# Substitutions in a minibinder against TrbM

The target is the TrbM protein from Paracoccaceae, possibly a single domain of it: MKYLYLATAVLALSPAAADAGAIESACQRAGKPVSRALCSCIQSVADRTLSRSDQKLAAKLLRDPDKADEIRASRRNSHKAFWERYRAFGSRAEQTCS

The starting design is an 82-residue minibinder: MKKKEKRLIKFFEKLRKYLEEKFGIEVRLSRDSDSKFVFTFSDGTKVIYDLKTSTFDIIGASDSESAKIFLIKFILFPYLFD

The site is mostly helical. The binder's second helix lays I72, I75 and L76 against a largely hydrophobic surface that includes target C27, V34, L38, I42, F89 and A93. The following loop runs over target Y86, W83, L62 and P65, while salt bridges reach target D66, D69 and E94.

Structures and binding effects alike are model predictions, so experiments might show something different. Every substitution below is in the binder, made on the best design so far.

## Variant 1: R7→Y/F77→V

Binder R7, in the first helix, touches target P65 and forms salt bridges with D66 and D69. Binder F77, in the C-terminal loop, lies against target Y86, R87 and G90.

Predicted binding goes down, and the starting design stays. The variant cannot be placed reliably on the target. Losing the positive charge or the broad aromatic ring could each be responsible.

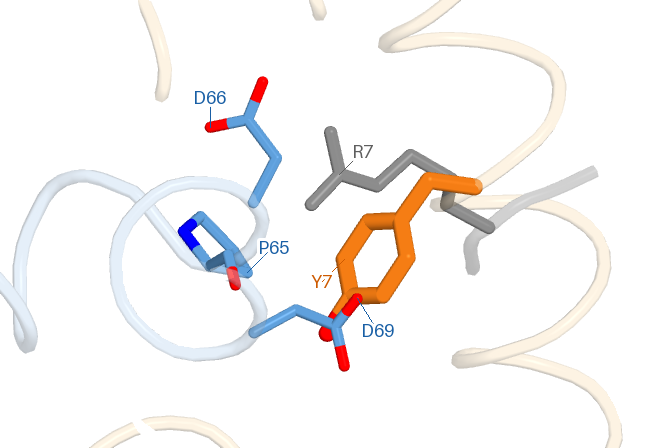
R7→Y beside target P65, D66 and D69, with the old side chain gray, the new one orange and target residues blue. These views use one predicted model apiece and draw its polar contacts as dashes; the text follows the consensus of the predictions, so the two can differ.

## Variant 2: K3→Y/F77→I

Near the binder's N terminus, K3 pairs with target D66, while binder F77 covers target Y86, R87 and G90.

For binding, the pair is predicted to be detrimental, and it is dropped. The pose is again uncertain. Isoleucine may be a poor stand-in for a flat ring, but the lost charge is an equally plausible cause.

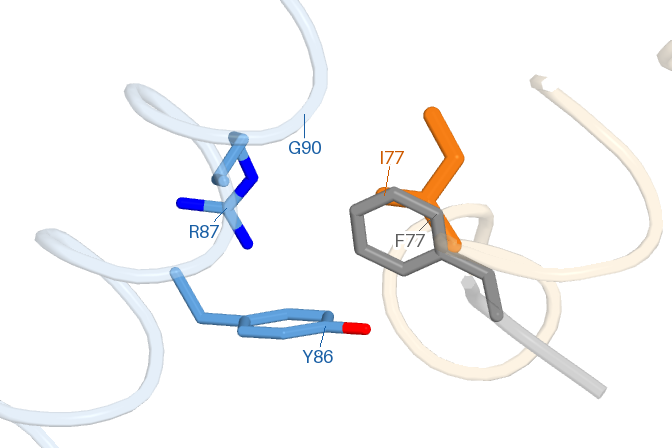
F77→I with target Y86, R87 and G90.

## Variant 3: Y79→W/D82→Q

In the binder's C-terminal loop, Y79 rests on target P65, and D82 grazes target R72.

With these substitutions, binding is expected to improve, and both are carried forward. W79 reaches target L61, L62, A68, R72, W83 and Y86, whereas Q82 only brushes target P65. Binder L71 picks up target L38, and binder F56 trades its packing and backbone hydrogen bond with target A30 for contact with P33. The larger indole probably fills a hydrophobic hollow better, though its effect cannot be separated from removing the aspartate.

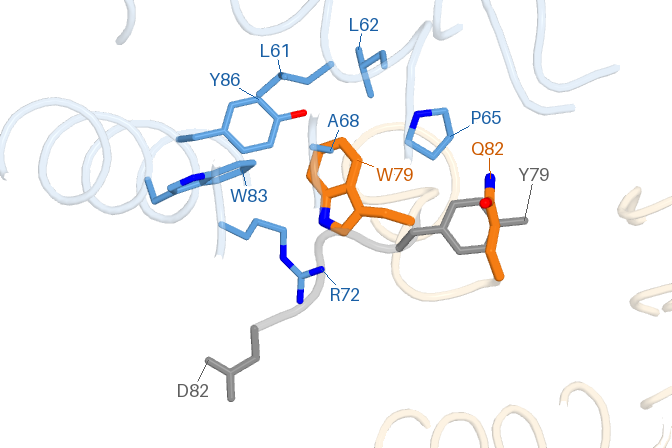
Y79→W/D82→Q among target L61, L62, P65, A68, R72, W83 and Y86.

## Variant 4: F23→R/D57→E

Binder F23, in the first helix, leans on target E94. Binder D57, on the fourth strand, has no lasting target contact.

This variant binds worse in the prediction and is set aside. R23 forms a salt bridge with target E94, and E57 remains unengaged. An ion pair that competes with water may not repay the loss of the ring's packing.

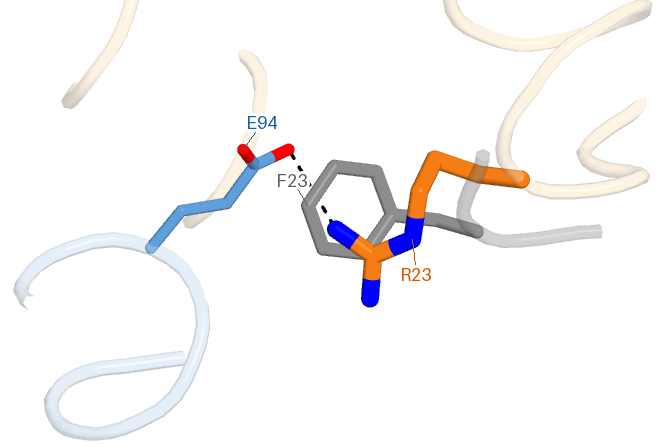
F23→R next to target E94.

## Variant 5: S62→E/I69→L

Binder S62 lies in a loop clear of the target, and I69, in the second helix, touches target S98.

The combination seems to hurt modelled binding and is not kept. E62 finds no partner, and L69 touches target E94 as well as S98. However, binder F23 loses target E94 and binder F77 loses target R87, so the reshaped side chain may disturb neighboring packing.

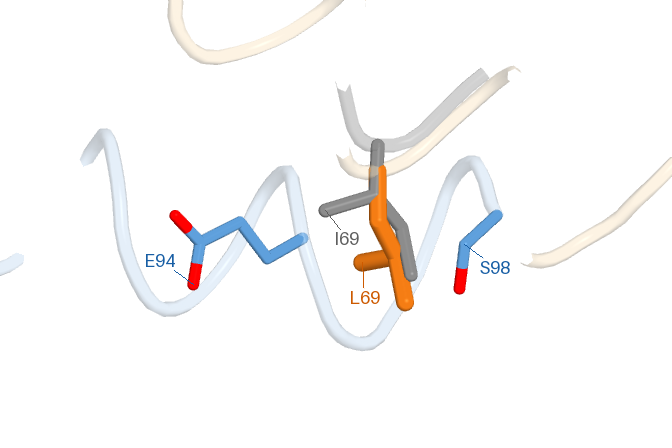
I69→L with target E94 and S98.

## Variant 6: K14→S/F23→R/I58→V

In the binder's first helix, K14 has no regular target partner and F23 meets target E94. Binder I58, on the fourth strand, sits against target P33.

Computed binding falls, and nothing is retained. R23 again pairs with target E94, but V58 hardly reaches target P33, and S14 stays unengaged. Binder F56 slips from target P33 back to A30, and binder F77 loses target R87. Thinner packing plausibly outweighs the salt bridge.

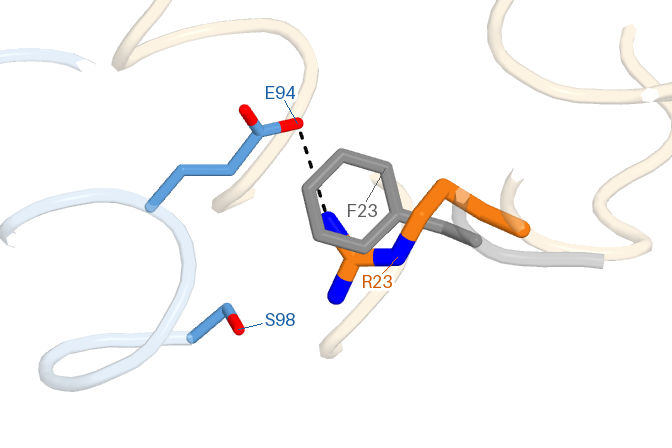
F23→R with target E94 and S98.

## Variant 7: K22→V/I58→L/L71→Q

Binder K22, in the first helix, hydrogen-bonds to target S91. Binder I58 contacts target P33, and L71, in the second helix, contacts target L38.

The set is predicted to be strongly beneficial, making this the best design so far. V22 gives up the hydrogen bond, while L58 and Q71 keep their predecessors' partners. These contacts do not explain so large a gain, and no single substitution can take the credit.

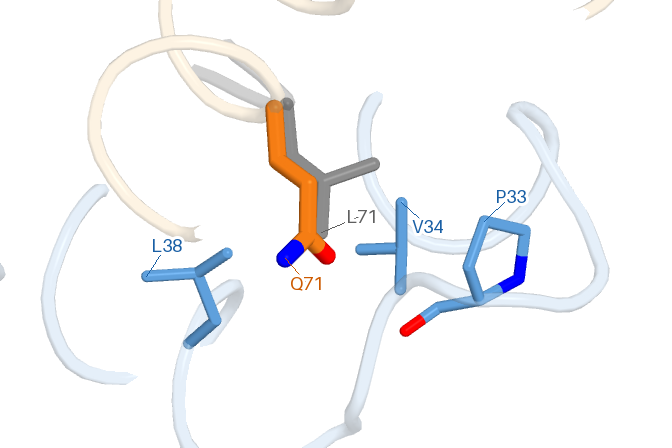
L71→Q near target P33, V34 and L38.

## Variant 8: S62→E/F74→Y

Neither binder S62, in its loop, nor F74, in the second helix, makes a persistent contact with the target.

If both are changed, binding is expected to improve, so both go forward. E62 and Y74 also stay off the target, leaving the gain unexplained by contacts. S62→E was part of the unfavorable variant 5 too, which shows how little a combined result says about one member.

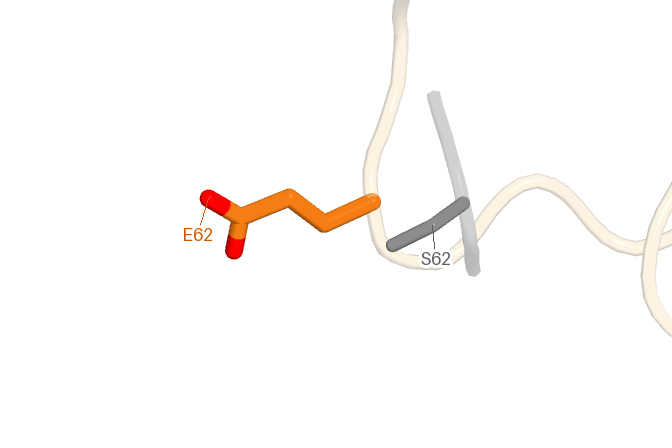
S62→E, with no target residue near enough to be drawn.

## Variant 9: F23→Y/K68→F/K73→D

Binder F23 touches target E94. In the binder's second helix, K68 lies against target S98 and K73 forms a salt bridge with target E94.

Here the prediction is far weaker binding, and the variant is discarded. No dependable pose emerges. Aspartate at 73 would replace attraction to target E94 with repulsion, a likely contributor, although the new aromatic side chains may matter too.

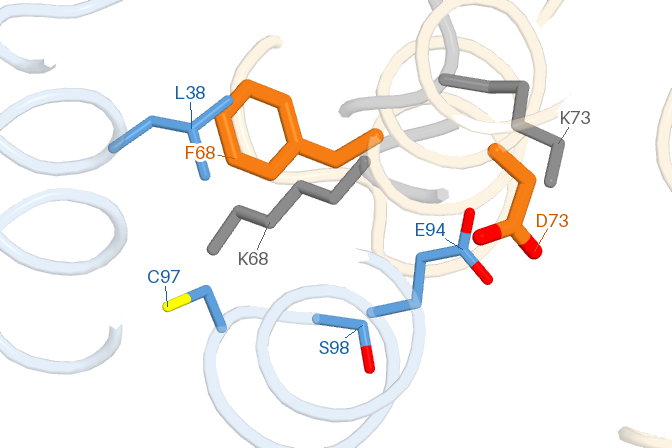
K68→F/K73→D laid onto the earlier design's pose, with target L38, E94, C97 and S98.

## Variant 10: Y18→H/L76→V/F77→Y

Binder Y18, in the first helix, hydrogen-bonds to target E94. Binder L76 nestles against target I42 and F89, with a backbone hydrogen bond to Y86. Binder F77 spans target Y86, R87 and G90.

These changes appear to hurt predicted binding badly and are dropped. The binder shifts, H18 and Y77 lose hold of the target, and V76 touches only target G90. Valine may be too short to anchor the helix end as leucine does.

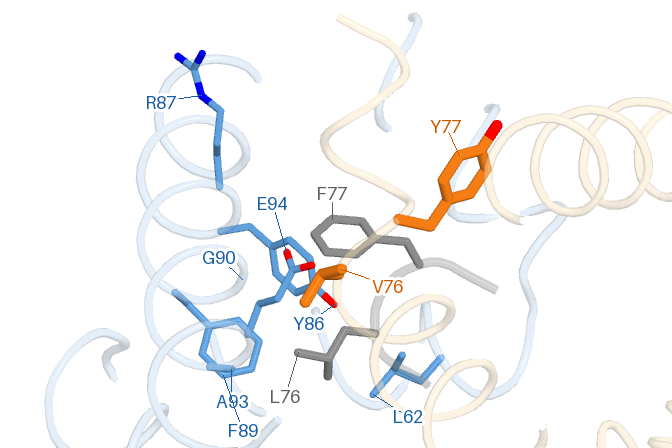
L76→V/F77→Y with target L62, Y86, R87, F89, G90, A93 and E94.

## Variant 11: I72→V/F77→P

Binder I72 sits among target L38, A93, E94 and C97, and binder F77 rests on target Y86, R87 and G90.

Predicted binding drops sharply, so neither is kept. In a shifted pose, V72 meets only target S98 and P77 skims target P65. Binder K4 gains salt bridges to target D64 and D66, but binder Y18 and F23 leave target E94. Both substitutions remove hydrophobic bulk, and proline may also distort the loop.

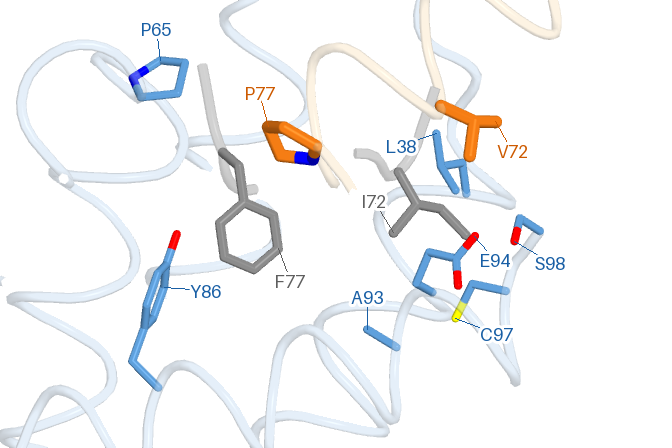
I72→V/F77→P with target L38, P65, Y86, A93, E94, C97 and S98.

## Variant 12: F23→R/I69→L

Binder F23 and I69 both touch target E94, and I69 also reaches target S98.

The pair is computed to be detrimental and is left behind. R23 makes its salt bridge with target E94 and L69 keeps the same partners, but binder Y18 no longer packs against that glutamate. Aromatic packing around target E94 may be worth more than an extra charge.

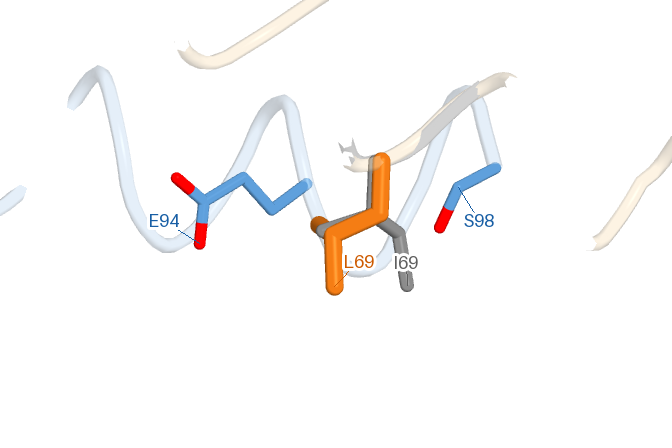
I69→L beside target E94 and S98.

## Variant 13: L58→K/I72→W

Binder L58 lies on target P33, and binder I72 fits between target L38, A93, E94 and C97.

With these changes, binding is expected to be severely compromised, and they are rejected. K58 still touches target P33, and W72 adds target I42 and S98 to the old contacts. Yet the pose moves, taking binder Y18 and F23 off target E94. The indole may be too bulky, gaining local contacts at the expense of the overall fit.

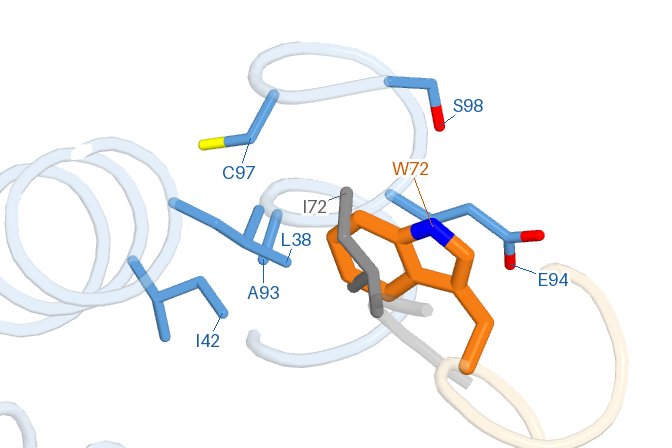
I72→W among target L38, I42, A93, E94, C97 and S98.

## Variant 14: F23→R/Q71→A

Binder F23 rests against target E94, and binder Q71 against target L38.

This one binds much worse in the model and is not kept. The binder repositions, with R23 hydrogen-bonding to the backbone of target S98 and A71 meeting target P33 and V34. Since the earlier F23→R variants suffer less, a longer side chain at 71 may help hold the helix in place.

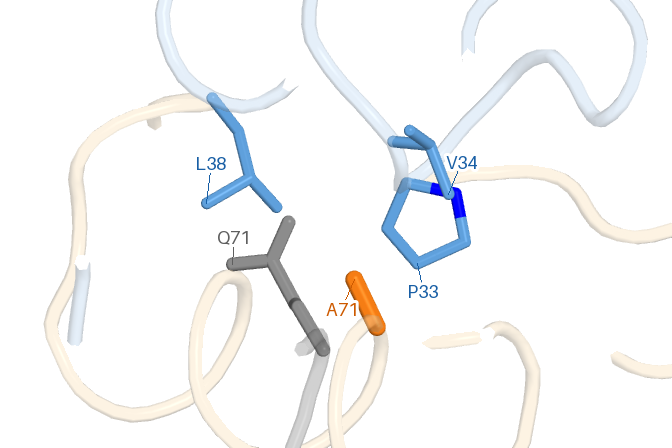
Q71→A with target P33, V34 and L38.

## Variant 15: F23→R/L58→V

Binder F23 contacts target E94, while on the fourth strand binder L58 contacts target P33.

The pair seems to hurt predicted binding and is dropped. R23 hydrogen-bonds to target S98, and V58 keeps target P33. Packing is lost between binder Y18, F56 and E65 and target E94, V34 and S98 respectively, suggesting a looser rim around the interface.

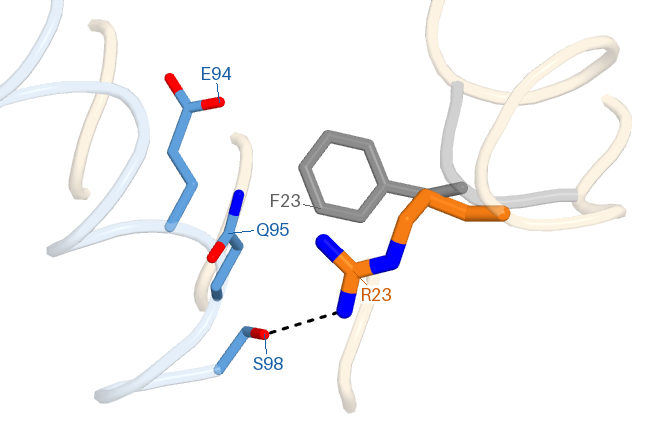
F23→R with target E94, Q95 and S98.

## Variant 16: I72→V/L76→D

Binder I72 engages target L38, A93, E94 and C97. A helical turn later, binder L76 engages target I42, F89 and, through its backbone, Y86.

Computed binding goes down steeply, and the variant is discarded. Its placement is too uncertain to read contacts from. Burying a carboxylate against hydrophobic residues would probably be costly, and shortening residue 72 may add to that.

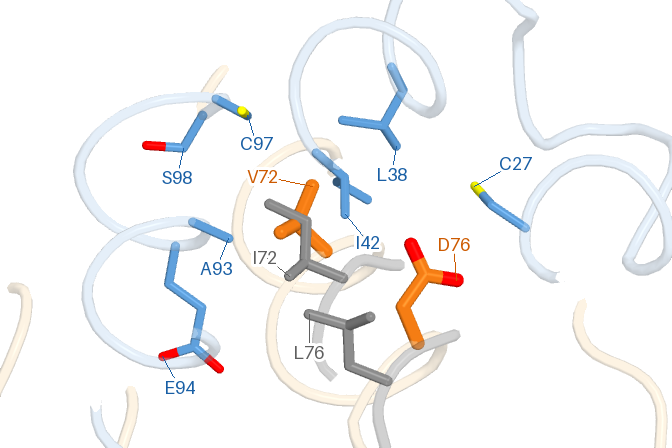
I72→V/L76→D laid onto the earlier design's pose, with target C27, L38, I42, A93, E94, C97 and S98.

## Variant 17: K68→S/I75→F/L76→V

Along the binder's second helix, K68 touches target S98, I75 covers target C27 and V34, and L76 meets target I42, F89 and Y86.

For binding, the set is predicted to be highly detrimental, and none of it is retained. The pose shifts: S68 only grazes target L38 and S98, F75 finds no stable partner, and V76 sits on target V34 and I42. Enlarging one side chain while shrinking its neighbor likely spoils the shape match, even though both remain hydrophobic.

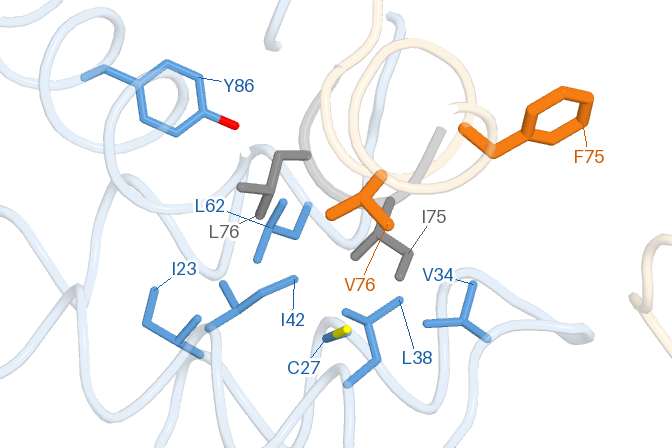
I75→F/L76→V with target I23, C27, V34, L38, I42, L62 and Y86.

## Variant 18: F23→M/F56→V/K73→E

Binder F23 and K73 share target E94, through packing and a salt bridge respectively. Binder F56, on the fourth strand, covers target P33 and V34.

If these are made, modelled binding is heavily compromised, so they are left out. M23 touches target E94 and Q95, while V56 merely brushes target K32. E73 pairs with target R87 but also sits close to the like-charged E94. Repulsion there would fit variant 9, though the lost strand packing may contribute.

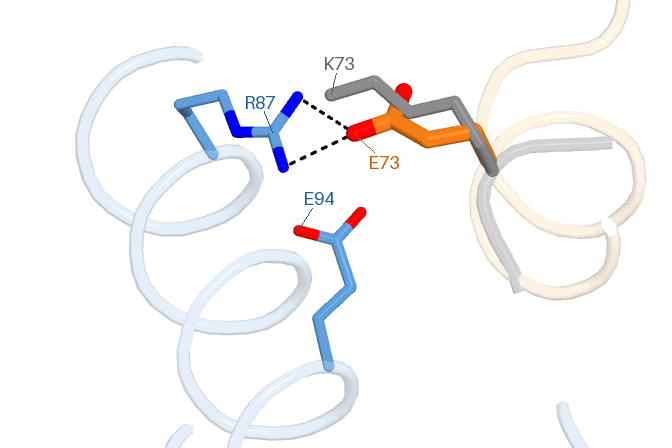
K73→E with target R87 and E94.

## Variant 19: L76→A/F77→M

Binder L76 lies against target I42 and F89 and hydrogen-bonds through its backbone to Y86. Binder F77 adjoins target Y86, R87 and G90.

The pair appears to hurt predicted binding greatly and is not kept. The binder adopts a different pose, with A76 against target G90 and E94 and M77 disengaged. A methyl group and a flexible chain probably cannot replace the shapes that seat this segment.

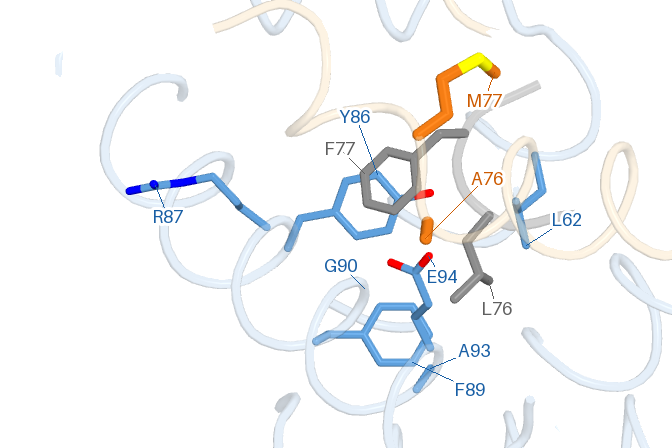
L76→A/F77→M with target L62, Y86, R87, F89, G90, A93 and E94.

## The resulting design: K22→V/I58→L/S62→E/L71→Q/F74→Y/Y79→W/D82→Q

The best design overall is variant 8, which also carries the substitutions of variants 3 and 7. It is predicted to bind far better than the start, with a confidently modelled interface.

Its sequence is: MKKKEKRLIKFFEKLRKYLEEVFGIEVRLSRDSDSKFVFTFSDGTKVIYDLKTSTFDLIGAEDSESAKIFQIKYILFPWLFQ

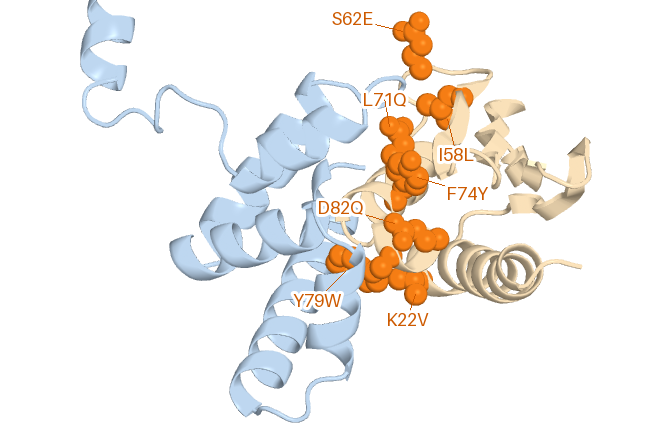
The whole final complex, with the target pale blue, the binder pale orange and side chains that differ from the start as orange spheres.

## What TrbM wants from a binder

The predictions favor a helix presenting medium-sized aliphatic side chains: binder I72 against target L38, A93 and C97, binder I75 against target C27 and V34, and binder L76 against target I42 and F89. In the following loop they favor aromatics, with phenylalanine at 77 over target Y86, R87 and G90, and tryptophan at 79 among target L62, A68, R72, W83 and Y86.

Around target E94, the preferred arrangement is a hydrogen bond from binder Y18, packing from F23 and a positive charge from K73. Near target P33, V34 and L38, it is hydrophobic bulk at binder 56 and 58, with glutamine at 71.

The predictions argue against shrinking or greatly enlarging binder 72, a ring at 75, a short or charged residue at 76, replacing F77, an acid at 73 and arginine at 23. Because every variant combines substitutions, these preferences are inferences. The recurring pattern is that an added salt bridge or local contact does not make up for unseating the hydrophobic helix face or the packing around target E94.